Designing an antibody Fv against a LytTR family transcriptional regulator

The site on this target, a LytTR family transcriptional regulator from Alphaproteobacteria, posed a problem of mixed chemistry. Its strands and loops displayed acidic and basic side chains alongside aromatic and aliphatic ones. A binder had to cover the nonpolar surface while compensating the polar groups for any water it displaced.

Target sequence, possibly a single domain of the protein: MAPRPKFLDRLPPRLYGAALYAVEAQDHYLQVYTSRGTDLILLRMSDAIDELGGIEGARVHRSWWIARSAIVKSIKTNGKAMLTLSGDLEVPVSRSYVRALRELGWI

Starting Fv: VH: EVQLVESGGGLVQPGGSLRLSCAASGFTIRSYWMHWVRQSPGKGLEWVARIDIKLGVTRYADSVKGRFTISADTSKNTAYLQMNSLRAEDTAIYYCSRSSWNYFGALDYWGQGTLVTVSS VL: DIQMTQSPILLSASVGDRVTITCRASQDIQFNLAWYQQRTNGSPRLLIYSADLLESGVPSRFSGSRSGTDFTLTISSLQPEDEADYYCQQTYLSPYTFGAGTKVEIK

Here is the predicted structure of the unmutated complex.
């Protein structure tokens, strides 16, 4: 049984058991998107990514990390992309991350 | 107190145009998704359009795509639905509503509705 | 498009009865299901979001549940003011389709 990623311990009890979709940087906070709601966490994106290592996912923008299992579809435009995640959450993919996601076969 | 007030409905001939307005108060529309939903006796509730104002992304039902345009003016805290090439089947009460990710896209406040009748 | 099959179309019950309304989604929508009440001449009112979370100000006799793609709205003890139309809506992916509705009548 794989250990639970440490990031999930930061979530409030109301989000326990929820599927993680994405993490968005907002100034000094991260907005966490799950199947059961959102929350704000005081943490830097780089530290969050270290704690998310047990979940298949990737940074797709300087302000966004997403879970692979949450991707529903993608649209490519002008060297950038837009992802639609579960619950119709829309996430931009910046030019610098498009190649990496393409190599992973996620887009 | 959150309020949404629709206006601009009326009687119009097939092929005509109308513009609906949704004046919002008690919240800033830029922070939400704004929606139009219509209701008719024959089709019940039908989602029509959504705008994510922060990202500038719009979505439409297939039945209205190419004919209707959702937009917003954040300085007036108002969303709009421009309806062109109207057909009899567009006859309905049109509701404005809002959603956010915190409610998983659920429509937590609705306006009173404005009636659009498309008839000769 | 995701179809929402709602049943029954008409439900007639007495004050104090437990009533149950169901919706089935044509594909997995996770917990992205909302329930609305619409009284005669009124606008829809949100009751339940995320399949089982009660909206603020909604009486506790209302509850929602999910089993796979089957969703249930329950009124534990029907009150006269609960006479209304009830609709489910999937909020997983656009177009955000509604069920056909259930009319609840008091006998």
């Amino acid at each position: 049984m794989a250990p639970r990623p440490k990031f999930l311990d930061r979530l409030p009890p109301r989000l326990y058991g929820a599927a993680l979709y994405a993490v968005e940087a907002q100034d000094h906070y991260l907005q966490v998107y799950t199947s059961r709601g959102t929350d704000l966490i005081l943490l830097r994106m780089s530290d969050a990514i270290d704690e998310l290592g047990g979940i298949e996912g990737a940074r797709v923008h300087r302000s966004w990390w997403i879970a692979r299992s949450a991707i529903v579809k993608s649209i490519k435009t002008n060297g950038k992309a837009m992802l639609t995640l579960s619950g119709d959450l829309e996430v931009p993919v910046s030019r610098s991350y498009v190649r990496a996601l393409r190599e992973l076969g996620w887009i | 107190e959150v309020q949404l007030v629709e206006s601009g409905g009326g009687l119009v001939q097939p092929g005509g145009s109308l513009r609906l307005s949704c004046a919002a108060s008690g919240f800033t529309i830029r922070s939400y998704w704004m929606h139009w939903v219509r209701q008719s006796p024959g089709k019940g509730l039908e989602w029509v359009a959504r705008i994510d104002i922060k990202l500038g992304v719009t979505r439409y039902a297939d039945s209205v795509k190419g004919r209707f345009t959702i937009s917003a003016d954040t300085s007036k805290n108002t969303a709009y639905l421009q309806m062109n090439s109207l057909r009899a089947e567009d006859t309905a009460i049109y509701y404005c509503s809002r959603s956010s990710w915190n409610y998983f896209g659920a429509l937590d406040y609705w306006g009173q509705g404005t009636l659009v009748t498309v008839s000769s | 498009d995701i179809q929402m099959t709602q049943s029954p179309i008409l439900l007639s019950a007495s004050v104090g009865d437990r009533v149950t309304i169901t919706c089935r989604a044509s594909q997995d929508i996770q917990f992205n299901l909302a329930w609305y009440q619409q009284r005669t001449n009124g606008s829809p009112r949100l009751l339940i979001y995320s399949a089982d979370l009660l909206e603020s100000g909604v009486p506790s006799r209302f509850s929602g549940s999910r089993s796979g793609t089957d969703f249930t709205l329950t009124i534990s003890s029907l009150q006269p003011e609960d006479e209304a139309d009830y609709y489910c809506q999937q909020t997983y992916l656009s177009p955000y389709t509604f069920g056909a509705g259930t009319k609840v009548e008091i006998k």

Every structure here was computed, and every effect on binding was judged from a model's assessment of the interface, with nothing measured. Residues were numbered sequentially along each chain, without an antibody numbering scheme.

In the starting model, heavy-chain Arg50 formed salt bridges with target Asp88 and Glu90, and heavy-chain Arg59 also paired with Glu90. The heavy-chain CDR3 loop lay across the target segment from Tyr33 to Thr38, while light-chain Asp52 paired with target Arg36. Each candidate was made from the best design so far, called the template, and compared with it.

1. The first candidate carried light-chain L93I in CDR3, where the leucine rested against target Val72. Predicted affinity was lower, and the starting design remained the template. The model could not place this candidate reliably, so there were no new contacts to interpret. Isoleucine branches closer to the backbone than leucine, a shape that may have fitted poorly in the starting interface.

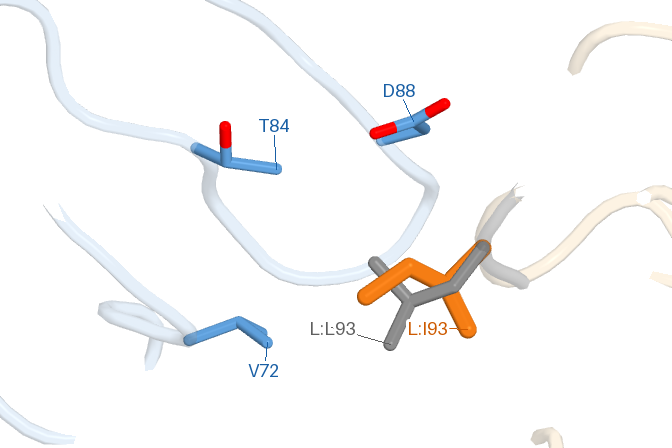
Light-chain L93I is shown with the old side chain in gray, the new one in orange, and target Val72, Thr84 and Asp88 in blue. Throughout, dashed lines are the polar contacts of just the one model drawn; a bond that most other predictions lack is treated as absent in the text.

2. Heavy-chain N102Q lengthened a CDR3 amide that hydrogen-bonded to target Thr38. The predicted effect was neutral, and the mutation was not kept. Gln102 only grazed target Gln31 and Thr38, while light-chain Gln30 gained a hydrogen bond to target Tyr21 and heavy-chain Trp101 exchanged contact with target Gly87 for Thr34. The gains and losses may have cancelled.

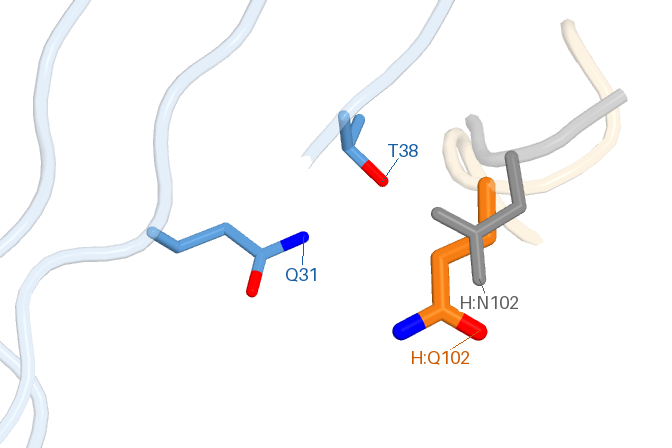
Heavy-chain N102Q is shown with target Gln31 and Thr38.

3. Light-chain S50Y put a large aromatic ring in CDR2, where the serine lightly brushed target Ser35 and Arg36. The mutation was predicted to destabilize the complex and was dropped. No dependable binding geometry emerged, although one possibility was that tyrosine needed more room than this target loop allowed.

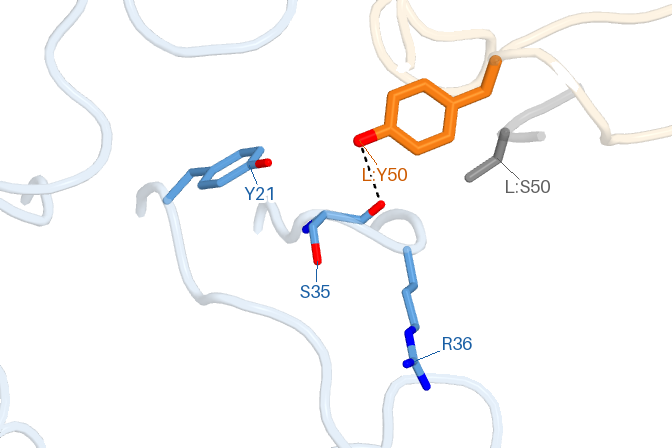
Light-chain S50Y is shown with target Tyr21, Ser35 and Arg36.

4. Heavy-chain F104Y and light-chain Y92L altered both CDR3 loops. Phe104 had lain along target Thr34 through Gly37, and Tyr92 had leaned on target Ser86 while making a backbone hydrogen bond with target Asp88. The modelled interface deteriorated, and the template stood. The candidate's placement was uncertain, and the cost could have come from the added hydroxyl, the lost light-chain ring, or both.

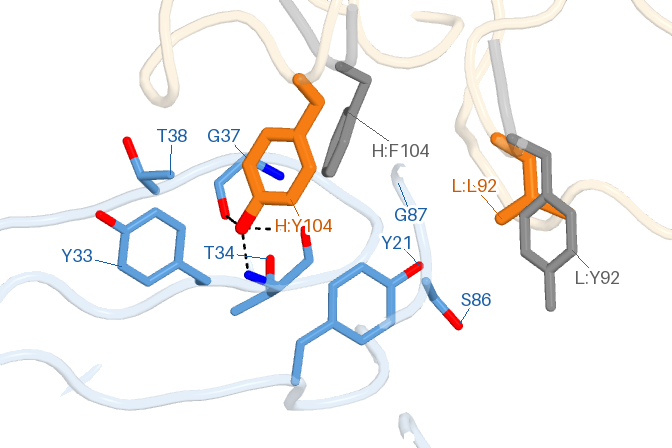
Heavy-chain F104Y and light-chain Y92L are shown with target residues including Thr34, Gly37 and Ser86.

5. Light-chain S50D/S94K placed charges where two serines had made only glancing contact, Ser50 with target Ser35 and Arg36, and Ser94 in CDR3 with target Asp88. The predicted effect was negative, so neither mutation was retained. Each new charge was opposite to that of a nearby target residue, yet no reliable complex was obtained. Charged groups are costly to desolvate, and these may have lacked the geometry to repay that cost.

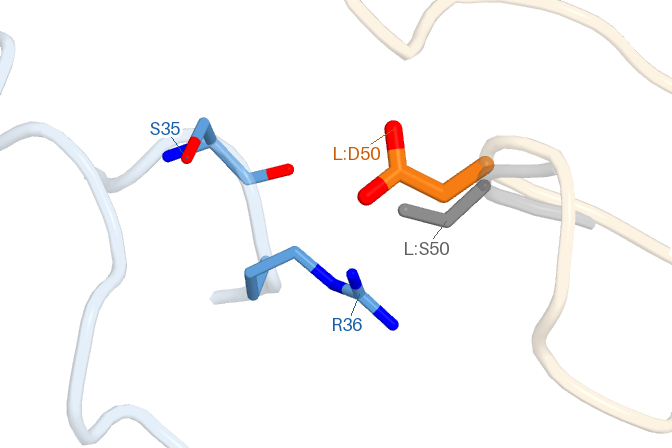
Light-chain S50D is shown superimposed on the template's pose, beside target Ser35 and Arg36.

6. Heavy-chain W101F was combined with light-chain L93I. The tryptophan, in CDR3, had covered target Tyr21, Tyr33, Thr38, Gly87 and Leu89, and the leucine had touched target Val72. Predicted affinity was lower, and the template was unchanged. No trustworthy structure was available to explain this. Because L93I had been unfavorable alone on this template, the result said little about phenylalanine itself.

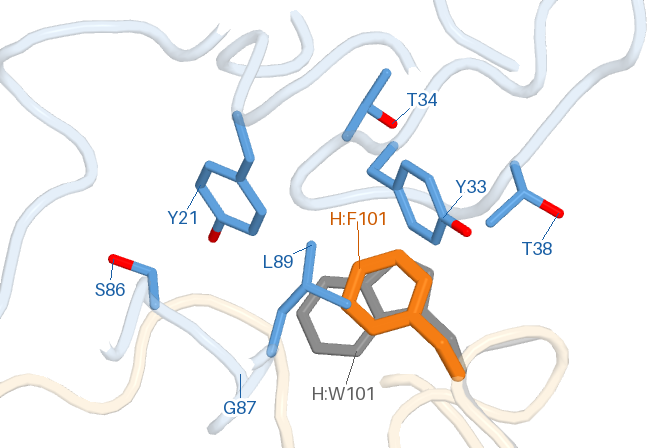
Heavy-chain W101F is shown among target residues including Tyr21, Tyr33, Thr38 and Leu89.

7. Heavy-chain F104V shrank the CDR3 side chain that lay against target Thr34, Ser35, Arg36 and Gly37. The modelled interface improved greatly, and this candidate became the template. Val104 kept contact with target Ser35 and Arg36. Light-chain Gln30 gained hydrogen bonds to target Tyr21 and Ser86, and light-chain Ser50 bonded to the backbone of target Ser35, although heavy-chain Arg50 and Val57 lost their hold on target Glu90. The smaller residue probably let the light chain settle against the target in a way that an aromatic ring had hindered.

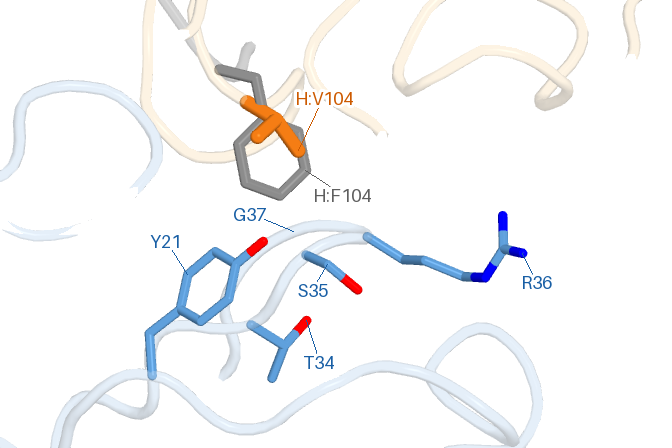
Heavy-chain F104V is shown with target Tyr21 and Thr34 through Gly37.

8. Light-chain L53K/Y92P changed CDR2 and CDR3 together. Leu53 had rested on target Arg36, while Tyr92 had contacted target Val72 and Ser86 and made backbone hydrogen bonds with target Gly87 and Asp88. The pair was predicted to destabilize the complex severely and was discarded. The model found no convincing arrangement, but chemistry suggested two causes. Proline lacks a backbone NH and restricts loop shape, and lysine would have brought positive charge near the arginine. Their effects could not be separated.

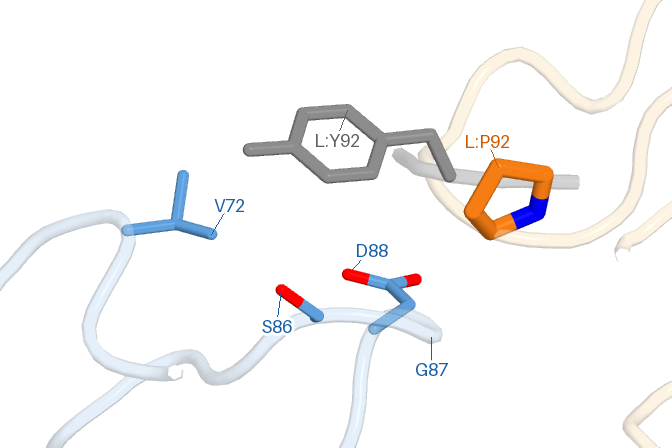
Light-chain Y92P is shown with target Val72, Ser86, Gly87 and Asp88.

9. Light-chain Q30W replaced the CDR1 glutamine that hydrogen-bonded to target Tyr21 and Ser86. Predicted affinity was about the same, and the template kept its glutamine. Trp30 lost those bonds and merely skimmed Ser86. This suggested that the bonds contributed little net stability, as is common where water can substitute for a partner.

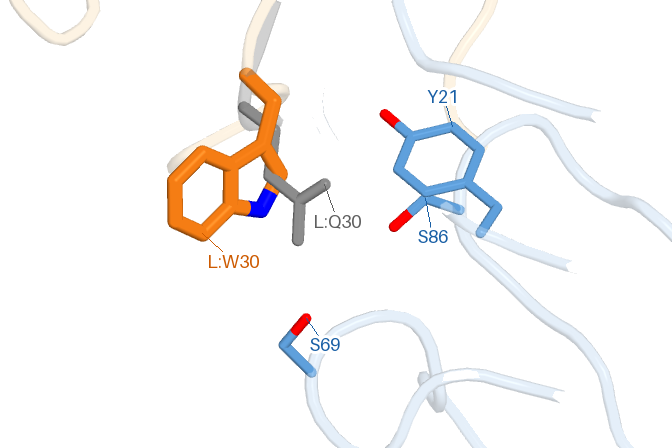
Light-chain Q30W is shown with target Tyr21, Ser69 and Ser86.

10. Heavy-chain D52N neutralized a CDR2 aspartate that had no consistent target contact in the template, though it had sat near target Glu90 in the starting model. The predicted effect was positive, and the mutation was carried forward. Asn52 hydrogen-bonded to Glu90, heavy-chain Arg50 regained its salt bridge there, and heavy-chain Trp33 and Leu55 settled against target Glu90 and Met82, respectively. Light-chain contacts from Gln30 to target Ser86 and from Leu53 to target Arg36 were lost. The likely benefit was the exchange of a repelling carboxylate for a hydrogen-bond donor of similar size.

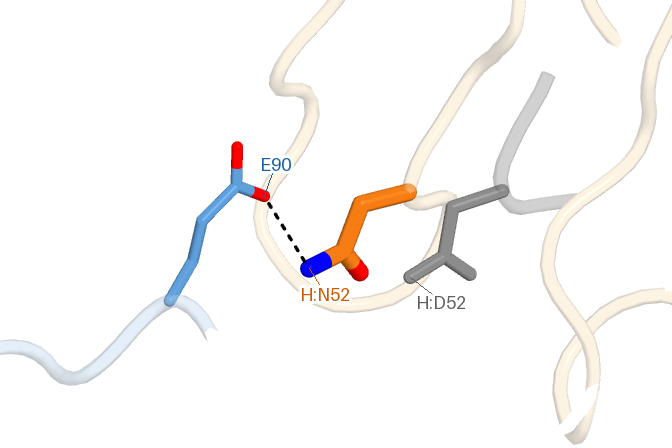
Heavy-chain D52N is shown with target Glu90.

11. Heavy-chain W101F was next paired with light-chain Y96R in CDR3. Trp101 had covered the patch around target Tyr21, Tyr33 and Leu89 and bonded to the backbone of target Thr34, while Tyr96 had touched and hydrogen-bonded to target Asp88. The pair was predicted to stabilize the complex, and both mutations entered the template. Phe101 covered most of the same patch without the backbone bond, and Arg96 formed a salt bridge with Asp88. Among other shifts, heavy-chain Asn102 gained a hydrogen bond to target Thr38, and light-chain Leu53 replaced light-chain Phe31 against target Arg36. The new charge pair was a plausible source of the gain, but neither mutation was tested alone.

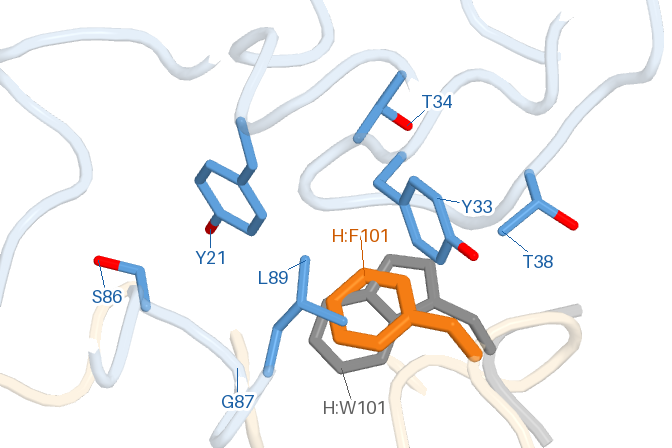
Heavy-chain W101F is shown with target residues including Tyr21, Tyr33, Thr34 and Leu89.

12. Heavy-chain F101N/N102Q changed neighboring CDR3 residues. Phe101 had contacted target Tyr21, Tyr33, Thr38, Gly87 and Leu89, and Asn102 had hydrogen-bonded to Thr38. The modelled interface deteriorated, and the template was retained. Asn101 touched Tyr33 and made hydrogen bonds to it and to Thr38, but it left the rest of the patch, and Gln102 scarcely reached Thr38. Since N102Q had been neutral on an earlier template, the lost aromatic packing was the likelier cause.

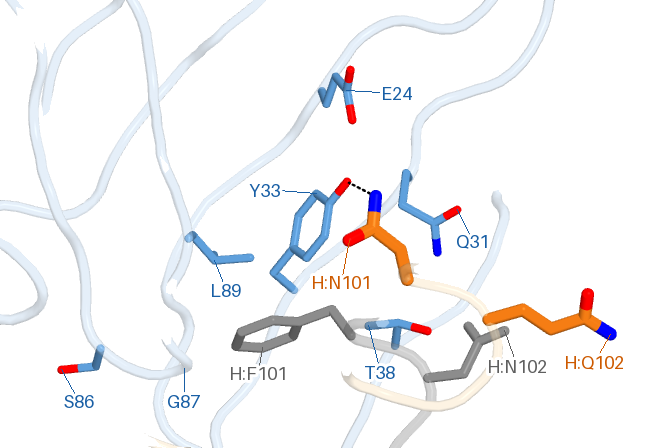
Heavy-chain F101N/N102Q is shown with target residues including Gln31, Tyr33, Thr38 and Leu89.

13. Heavy-chain V57T was combined with light-chain L93I. Val57, in CDR2, had made only marginal contact with target Met82 and Glu90, while Leu93 by now rested on target Val72 and Thr84. Predicted affinity was higher, and the candidate became the template. Thr57 hydrogen-bonded to Glu90, and Ile93 added target Lys73 to the leucine's contacts, although heavy-chain Arg59 also came near that like-charged lysine. Threonine offered the carboxylate a hydroxyl within a valine-like shape, which may have explained the gain. Isoleucine, unfavorable in the starting design, may have suited the altered interface or simply been carried along.

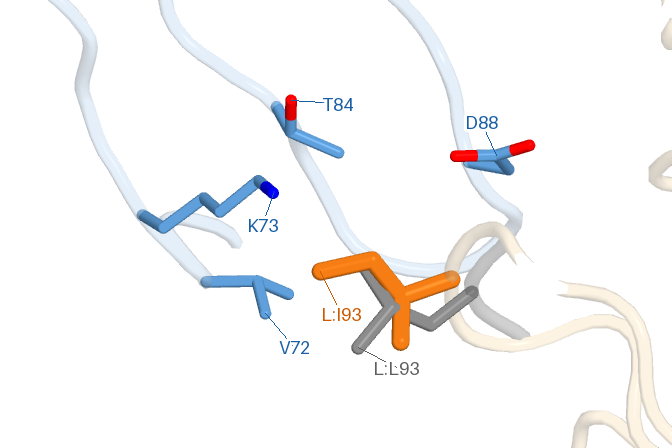
Light-chain L93I is shown with target Val72, Lys73, Thr84 and Asp88.

14. Heavy-chain R59V and light-chain L53I altered both CDR2 regions. Arg59 had formed a salt bridge with target Glu90 while lying near target Lys73, and Leu53 had contacted target Arg36. The predicted effect was neutral, and neither mutation was adopted. Val59 made no persistent contact, whereas Ile53 stayed against Arg36. Removing the heavy-chain arginine probably gave up an attraction and a repulsion together.

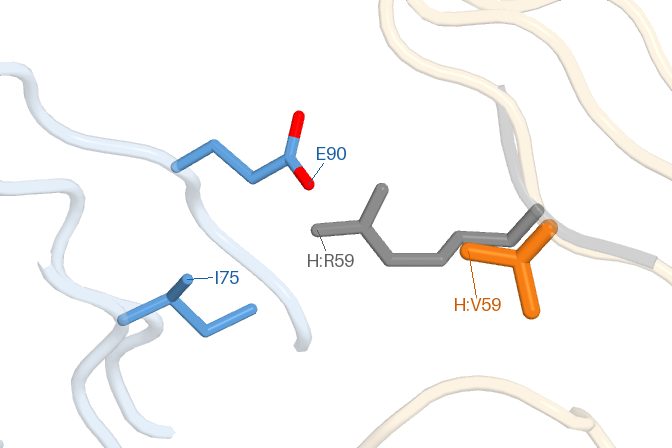
Heavy-chain R59V is shown with target Ile75 and Glu90.

15. Heavy-chain G105Y was joined by light-chain D52E. The CDR3 glycine had only just reached target Gly87, and the aspartate had paired with target Arg36. The mutations were predicted to destabilize the complex and were not kept. Glu52 preserved the salt bridge. Tyr105 bonded to the backbone of target Thr34 and lay against target Gly37, Thr38 and Gly87, but heavy-chain Phe101 lost contact with target Tyr21, Tyr33 and Thr38. The new ring appeared to have won its contacts by displacing a more useful neighbor, though its effect was not isolated.

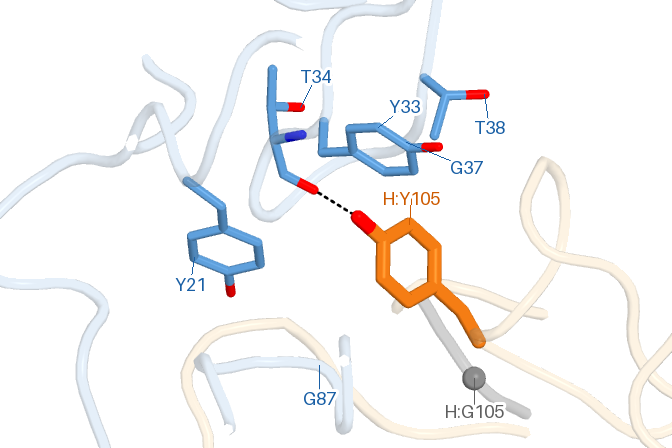
Heavy-chain G105Y is shown with target Tyr21, Tyr33, Thr34, Gly37, Thr38 and Gly87.

The best design overall was candidate 13, which carried heavy-chain D52N/V57T/W101F/F104V and light-chain L93I/Y96R. Its interface was modelled with confidence, and its predicted affinity was far higher than that of the starting Fv.

Final Fv: VH: EVQLVESGGGLVQPGGSLRLSCAASGFTIRSYWMHWVRQSPGKGLEWVARINIKLGTTRYADSVKGRFTISADTSKNTAYLQMNSLRAEDTAIYYCSRSSFNYVGALDYWGQGTLVTVSS VL: DIQMTQSPILLSASVGDRVTITCRASQDIQFNLAWYQQRTNGSPRLLIYSADLLESGVPSRFSGSRSGTDFTLTISSLQPEDEADYYCQQTYISPRTFGAGTKVEIK

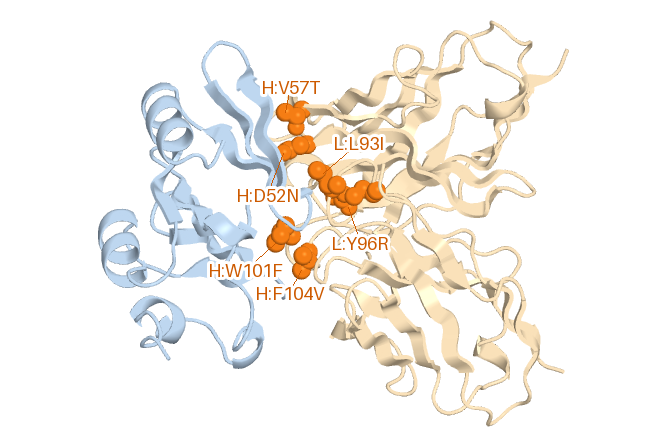
The whole final complex is shown with the target in pale blue, the binder in pale orange, and the side chains that differ from the start as orange spheres.

Taken together, the predictions favored surrounding target Asp88 and Glu90 with positive charges and hydrogen-bond donors. Heavy-chain Arg50 and light-chain Arg96 supplied salt bridges, while heavy-chain Asn52 and Thr57 and light-chain Ser94 supplied neutral partners. The patch around target Tyr21, Tyr33 and Leu89 appeared best served by an aromatic ring at heavy-chain position 101. At target Arg36, the favored arrangement combined a compact valine at heavy-chain position 104 with an acid at light-chain position 52 and an aliphatic residue at 53. Light-chain Tyr92 paired backbone to backbone with target Gly87 and Asp88, and both candidates that replaced it, each with a second mutation, had lower predicted affinity.

The predictions disfavored an acid at heavy-chain position 52, an aromatic ring at heavy-chain 104 and tyrosine at light-chain 50. Less directly, paired mutations argued against a small polar residue at heavy-chain 101, bulk at heavy-chain 105, proline at light-chain 92, and charges added together at light-chain 50 and 94. Of the retained mutations, only heavy-chain F104V and D52N were tested alone, so the clearest predicted preferences were a compact side chain against the target's Arg36 loop and a neutral donor facing its Glu90.